# Side-chain replacements in a minibinder for a DUF3310 protein

The target is a DUF3310 domain-containing protein, and the sequence used here may represent just one of its domains. Its binding site is a largely helical surface where tyrosines and aliphatic side chains lie alongside positively charged lysines and arginines.

Target sequence: MDKPDKPTDPKHYNQLKIQPRDYITKNKLDYNEGNVIKYVSRWRSKNGLEDLYKAKNYLDYLIAEEEAKKPKK

Starting minibinder, 89 residues: MYSKEMQNLIDKFRDYLKNGSPSYEELAKMMLNLDGIEDPDVDLSFEMLVNQFVKILKKKGFSEKRIRKGLKKVFKVYKKLRAELLAAQ

The two are predicted to dock like this:
Amino acid sequence: MDKPDKPTDPKHYNQLKIQPRDYITKNKLDYNEGNVIKYVSRWRSKNGLEDLYKAKNYLDYLIAEEEAKKPKK
Amino acid sequence: MYSKEMQNLIDKFRDYLKNGSPSYEELAKMMLNLDGIEDPDVDLSFEMLVNQFVKILKKKGFSEKRIRKGLKKVFKVYKKLRAELLAAQ
């Protein structure tokens, strides 16, 4: 399995003790999961409330995926 | 469940794997439609995107190796296009 090119940790993560990229990549989170973590991690230092709404949107996608797995009846 | 932009990219990348079209450039333009070109987390977003595409398309019978290779090529074009757009601002 090919490894990705060297990742970049943008400055808005500098004040975090644990870099979100490490958590996301080591746990192999998918697009929806990873974006929840990304936006919740950076919102205070980047886009504020807009990032919280983005995190919510990705969380809603995760919930919808899980709801779709429930057996009918 | 995915945004309209993400679903479109998944569908067209699957077409690429099946039929050899659309081109990497067309796919990269669709990738530009995903959340914010100004977002500096593009490498992280790409890793998450690859994980998602492998989950979906491997279950459809596509080779993980082909999925990863194709996405890497699309991403290289995407980064070039993104850099050009940001420079034009």

All structures and binding outcomes described here come from computation, and none has been measured.

In the starting model, the binder's third helix lays Leu44, Met48, Leu49 and Gln52 across a target patch that includes Ile24 and Tyr31. The preceding binder loop brings Asp39 and Asp41 to target Lys38 and Arg42, while binder Met1 rests against target Tyr61, Ala64 and Glu65. Each round alters the working design, meaning the best so far, and is judged against it.

## Round 1: Asp41 to Gly and Asp43 to Gln

Changing Asp41 to Gly and Asp43 to Gln raises the prospect of a large loss in predicted affinity. Binder Asp41, in the loop, hydrogen-bonds to target His12 and Tyr13 and forms a salt bridge with Arg42, whereas binder Asp43, in the third helix, has no stable partner. The variant cannot be placed reliably on the target. Glycine removes a carboxylate and loosens the backbone, a plausible cause, although the replacements are not tested separately. Neither is kept.

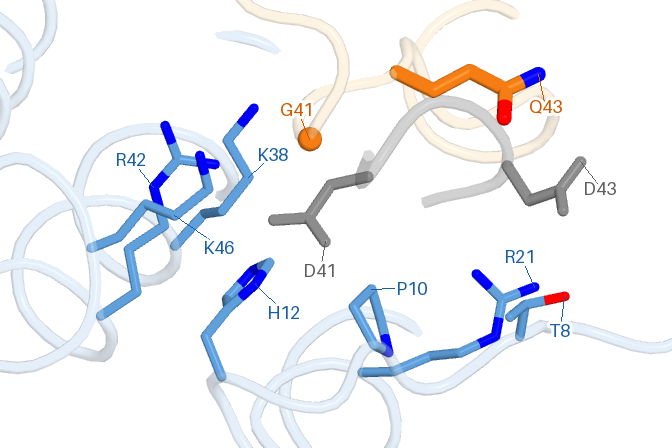
Asp41 to Gly and Asp43 to Gln are overlaid on the earlier pose, with old side chains gray, new ones orange, and target residues, including His12, Arg21 and Arg42, blue. Each close-up shows one of several predicted models, with close polar atoms joined by dashes; some don't hold up in repeat predictions, and the text doesn't count them.

## Round 2: Leu49 to Tyr and Asn51 to Asp

After Leu49 to Tyr and Asn51 to Asp, predicted affinity for the target is reduced. Both lie in the binder's third helix, where Leu49 leans on target Tyr31 and binder Asn51 makes no lasting contact. The bulkier tyrosine may fit poorly, or the new charge may be unwelcome, but the modelled complex is too uncertain to say. The starting sequence stands.

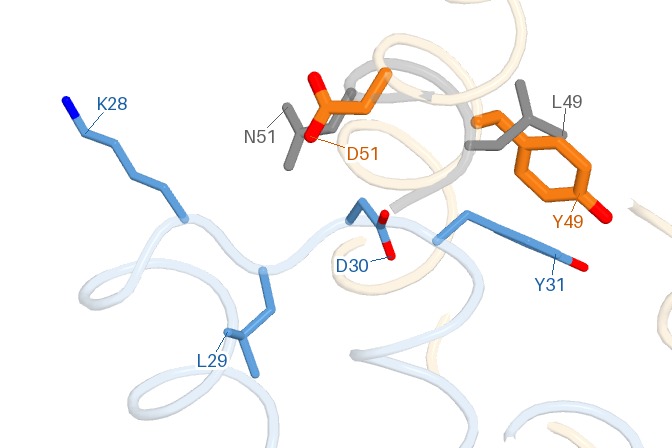
Leu49 to Tyr and Asn51 to Asp appear beside target Lys28, Leu29, Asp30 and Tyr31.

## Round 3: Asp39 to His and Gln52 to Met

All told, the variant with Asp39 to His and Gln52 to Met is expected to bind much more weakly. Binder loop residue Asp39 pairs with target Lys38 and Arg42 and hydrogen-bonds to Tyr39, while binder Gln52 bonds to the backbone of target Tyr31. No dependable binding arrangement emerges afterwards. Histidine lacks the negative charge and methionine the polar amide, so either could contribute. Both are dropped.

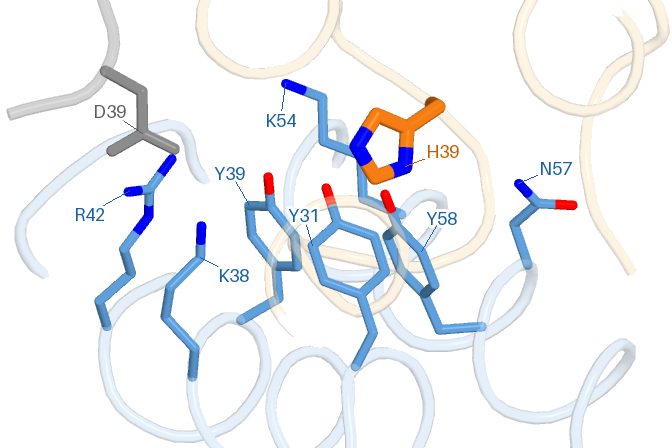
Asp39 to His is superimposed on the earlier pose, near target Lys38, Tyr39 and Arg42.

## Round 4: Pro40 to Asp

The binding prediction for Pro40 to Asp is a gain. In the binder loop, proline rests against target His12 and Lys46, whereas aspartate forms a salt bridge with that lysine, apparently a better match for this basic surface. Nearby contacts also rearrange: binder Asp35 and Gly36 gain backbone hydrogen bonds, while binder Asp39 releases target Lys38 and Tyr39. Asp40 enters the working design.

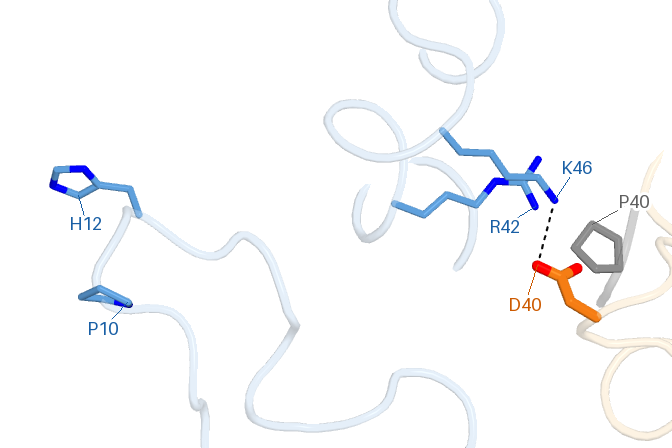
Pro40 to Asp is shown with target Pro10, His12, Arg42 and Lys46.

## Round 5: Glu38 to Val and Gln52 to Ser

With Glu38 to Val and Gln52 to Ser, computed affinity improves greatly over the working design. Binder loop residue Glu38 by now forms salt bridges with target Lys38, Arg42, Lys46 and Lys54, and valine gives them all up. Binder Gln52 lies against target Asp30 and Tyr31, whereas the shorter serine hydrogen-bonds to that tyrosine's backbone.

Elsewhere, binder Asp39 recovers target Lys38, binder Ile37 gains a backbone hydrogen bond to target Tyr31, and binder Tyr2 meets target Asn32. A better overall fit may outweigh the lost charge pairs, but the contacts do not readily explain so large a gain or assign it to either replacement. Both are carried forward.

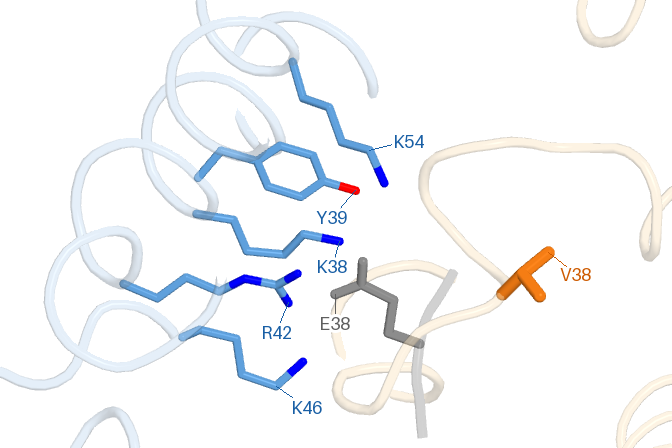
Glu38 to Val is drawn among target Lys38, Tyr39, Arg42, Lys46 and Lys54.

## Round 6: Gly36 to Asp

For Gly36 to Asp, the computed verdict is neutral. This binder loop glycine makes backbone hydrogen bonds with target Tyr31, Lys38 and Tyr58, while aspartate bonds to and lies against target Tyr39 and Tyr58. Meanwhile, binder Asp35 loses its links to target Lys54 and Tyr58, so gains and losses seem to cancel. Glycine stays.

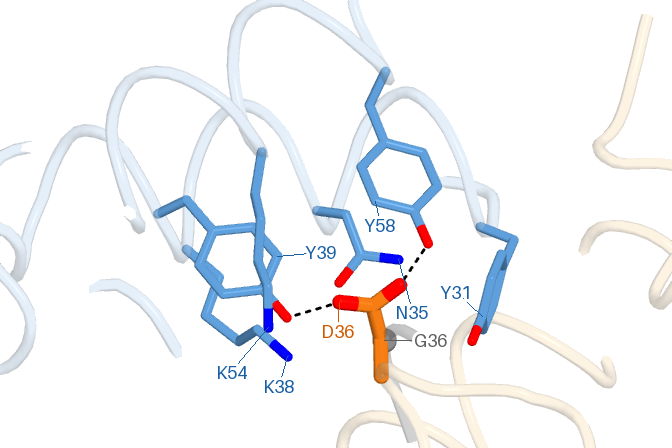
Gly36 to Asp is seen with target Tyr31, Lys38, Tyr39 and Tyr58.

## Round 7: Gly36 to Pro and Ser52 to Gln

Gly36 to Pro with Ser52 to Gln is flagged for a possible large loss of modelled affinity. Proline, which restricts the backbone and has no amide hydrogen, forfeits the glycine's hydrogen bonds and only grazes target Tyr39. Binder Asp35, Ile37 and Asp39 lose hydrogen bonds too. Glutamine preserves the bond to the backbone of target Tyr31, which suggests that the trouble lies in the loop, though its extra length may also count. Neither is adopted.

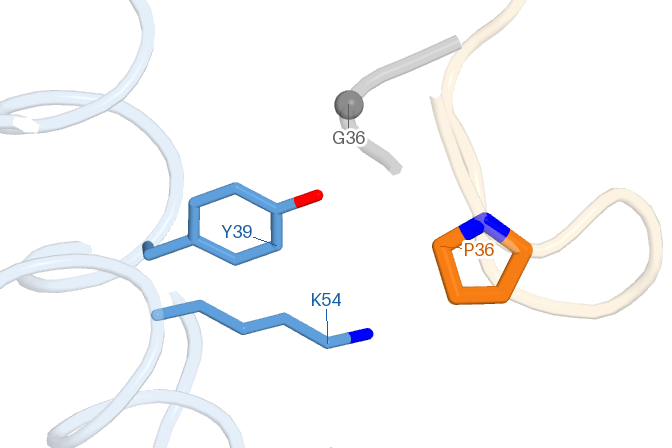
Gly36 to Pro is shown near target Tyr39 and Lys54, with the old binder laid onto the new pose.

## Round 8: Leu34 to Val and Asp35 to Ile

Predicted affinity after Leu34 to Val and Asp35 to Ile is improved. In the binder's second helix, Leu34 hardly reaches target Tyr31, but valine settles against it and makes a backbone hydrogen bond with it. Isoleucine surrenders the aspartate's links to target Lys54 and Tyr58 and merely brushes Tyr31, and some loop hydrogen bonds disappear. Closer seating on target Tyr31 may be worth more than those polar contacts. The pair joins the working design, its separate contributions unresolved.

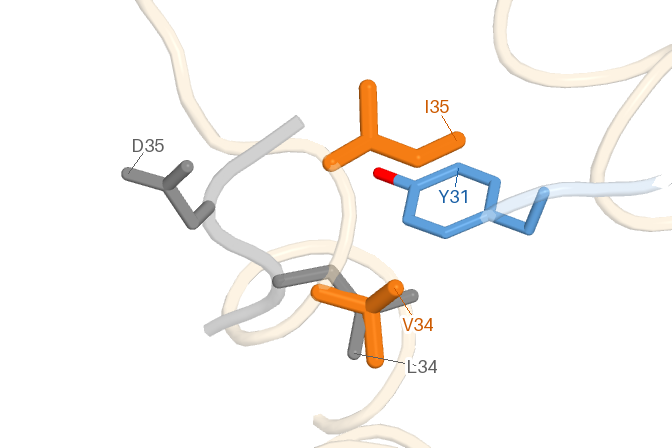
Leu34 to Val and Asp35 to Ile appear by target Tyr31, with the old binder superimposed on the new pose.

## Round 9: Met6 to Glu and Asp41 to Phe

Taken together, Met6 to Glu and Asp41 to Phe give a variant predicted to bind far more weakly. In the binder's first helix, glutamate touches target Tyr31 as methionine does, but brings charge to a nonpolar contact. Binder Asp41, now paired with target Arg21, gives way to a ring lying on target Tyr13 and Lys38, and binder Asp40 loses target Arg42. The added packing seems unable to repay these changes in charge, and the variant is set aside.

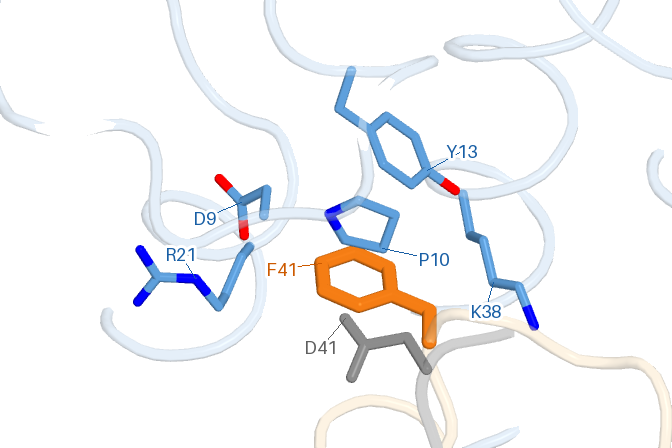
Asp41 to Phe is pictured with target Tyr13, Arg21 and Lys38.

## Round 10: Leu44 to Glu

The computed call for Leu44 to Glu is a loss. From the binder's third helix, both side chains lie against target Arg21 and Ile24. Glutamate adds a salt bridge to target Arg42, but binder Asn51 loses its hydrogen bond to the backbone of target Lys28. Stripping water from a carboxylate beside an isoleucine probably costs more than the bridge returns. Leucine is retained.

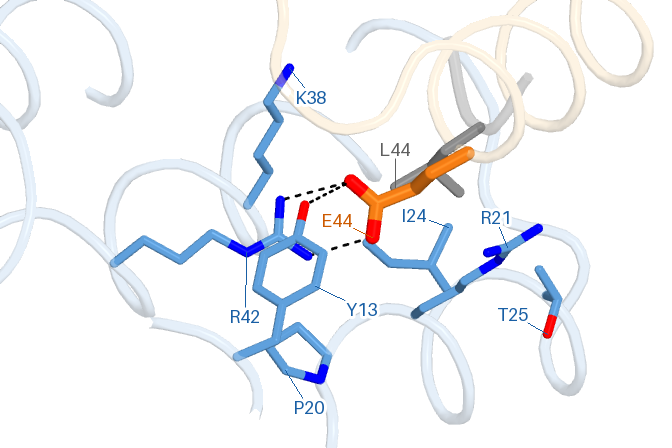
Leu44 to Glu is shown among target Arg21, Ile24, Lys38 and Arg42.

## Round 11: Gly70 to Ala

With Gly70 to Ala, predicted affinity stays about level with the working design. Neither residue makes a persistent target contact from this position in the binder's fourth helix. Alanine generally favors helices, but no binding benefit is computed here, and it is not taken up.

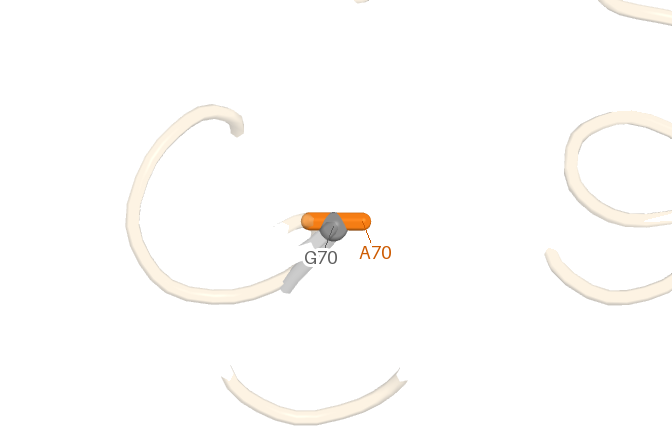
Gly70 to Ala is shown with no target residue near enough to draw.

## Round 12: Asp41 to Ile and Leu44 to Pro

The verdict on Asp41 to Ile and Leu44 to Pro is a large predicted loss. Isoleucine gives up the salt bridge to target Arg21 and finds no steady substitute. Proline still meets target Arg21 and Ile24, but may distort the third helix. The binder shifts, its Asp39 and Asp40 parting from target Lys38 and Arg42, and its Val34 losing the hydrogen bond to target Tyr31. Either replacement could drive this movement, and both are discarded.

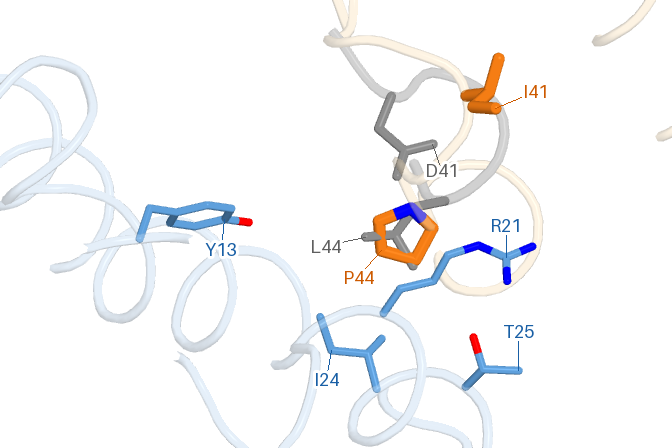
Asp41 to Ile and Leu44 to Pro are drawn with target Tyr13, Arg21, Ile24 and Thr25.

## Round 13: Val34 to Leu and Asn51 to Tyr

Val34 to Leu with Asn51 to Tyr points to a loss of predicted affinity. Leucine keeps contact with target Tyr31 but lacks the backbone hydrogen bond. Binder Asn51 at this stage bonds to the backbone of target Lys28 and Leu29, whereas tyrosine only rests against them. Both larger residues thus sacrifice hydrogen bonding, which may explain the decline. The working design is unchanged.

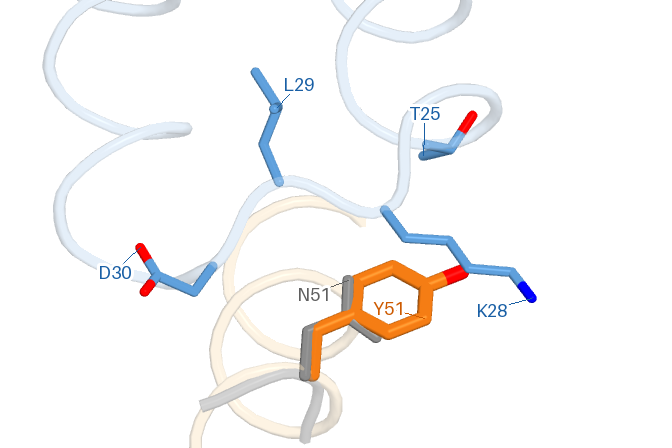
Asn51 to Tyr appears beside target Thr25, Lys28, Leu29 and Asp30.

## Round 14: Lys4 to Pro and Tyr24 to Phe

After Lys4 to Pro and Tyr24 to Phe, modelled affinity is essentially unchanged. The original residues, in the binder's first and second helices, hold no regular target contact. Proline just skims target Tyr61 and phenylalanine remains unengaged, so both positions seem peripheral. Neither replacement is carried forward.

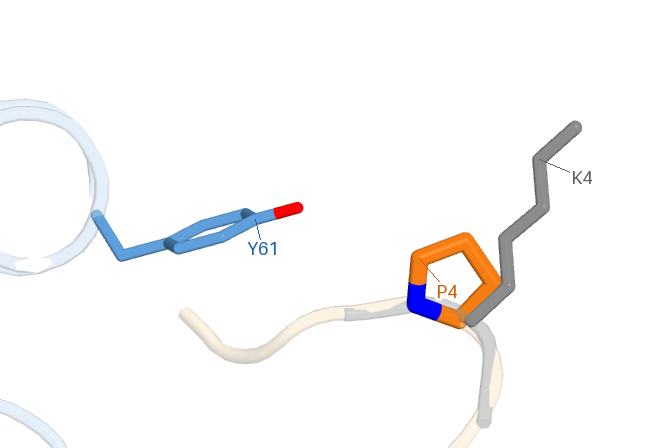
Lys4 to Pro is shown next to target Tyr61.

## Round 15: Asp43 to Glu and Leu44 to Ala

Overall, the variant with Asp43 to Glu and Leu44 to Ala is expected to bind more weakly. Either acid at binder position 43 has only glancing contact with target Arg21. Alanine keeps the leucine's contact with that arginine but no longer reaches target Ile24, making lost hydrophobic packing the likelier cause. Both replacements are left behind.

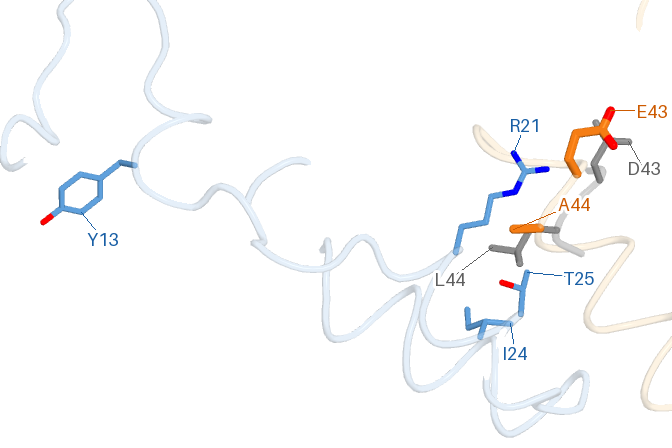
Asp43 to Glu and Leu44 to Ala are seen with target Tyr13, Arg21, Ile24 and Thr25.

## Round 16: Asp39 to Tyr and Asp40 to Gln

The binding prediction for Asp39 to Tyr and Asp40 to Gln is a loss. In the binder loop, the first aspartate pairs with target Lys38, and the second with target Arg42 and Lys46. Their neutral successors offer only hydrogen bonds, to target Tyr39 and Lys46 respectively, probably a poor exchange on so positive a surface. The aspartates remain.

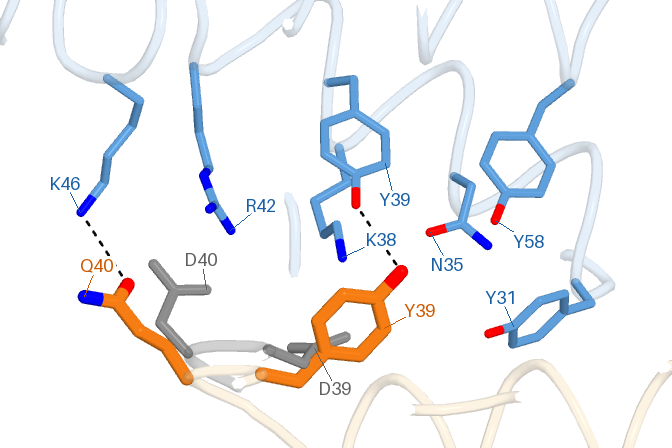
Asp39 to Tyr and Asp40 to Gln are displayed with target Lys38, Tyr39, Arg42 and Lys46.

## The resulting design and what the target favors

The best design of the series is the one from round 8, predicted to bind far better than the start. It carries Leu34 to Val, Asp35 to Ile, Glu38 to Val, Pro40 to Asp and Gln52 to Ser.

Final sequence: MYSKEMQNLIDKFRDYLKNGSPSYEELAKMMLNVIGIVDDDVDLSFEMLVNSFVKILKKKGFSEKRIRKGLKKVFKVYKKLRAELLAAQ

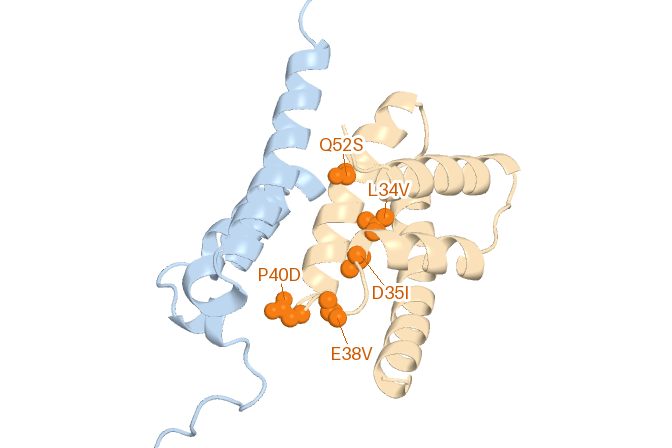
The whole final complex shows the target in pale blue and the binder in pale orange, with side chains that differ from the start as orange spheres.

The predictions favor an acidic binder loop, with Asp39 facing target Lys38, Asp40 facing target Arg42 and Lys46, and Asp41 facing target Arg21. Of these, only Asp40 is supported by a single replacement. More acid is not automatically helpful: aspartate at binder position 36 brings no advantage, and the acids at 35 and 38 disappear in improved variants.

They also favor nonpolar side chains around target Tyr31 and Ile24, supplied by binder Met6, Val34, Leu44, Met48 and Leu49, with binder Met1 covering target Tyr61 and Ala64. Compact polar residues, binder Asn51 and Ser52, suit the target backbone from Lys28 to Tyr31.

The models argue most directly against an acid at binder position 44. With the caution due to paired replacements, they also discourage shrinking that leucine, placing proline at 36 or 44, charging position 6, putting tyrosine at 49 or 51, and neutralizing the aspartates from 39 to 41.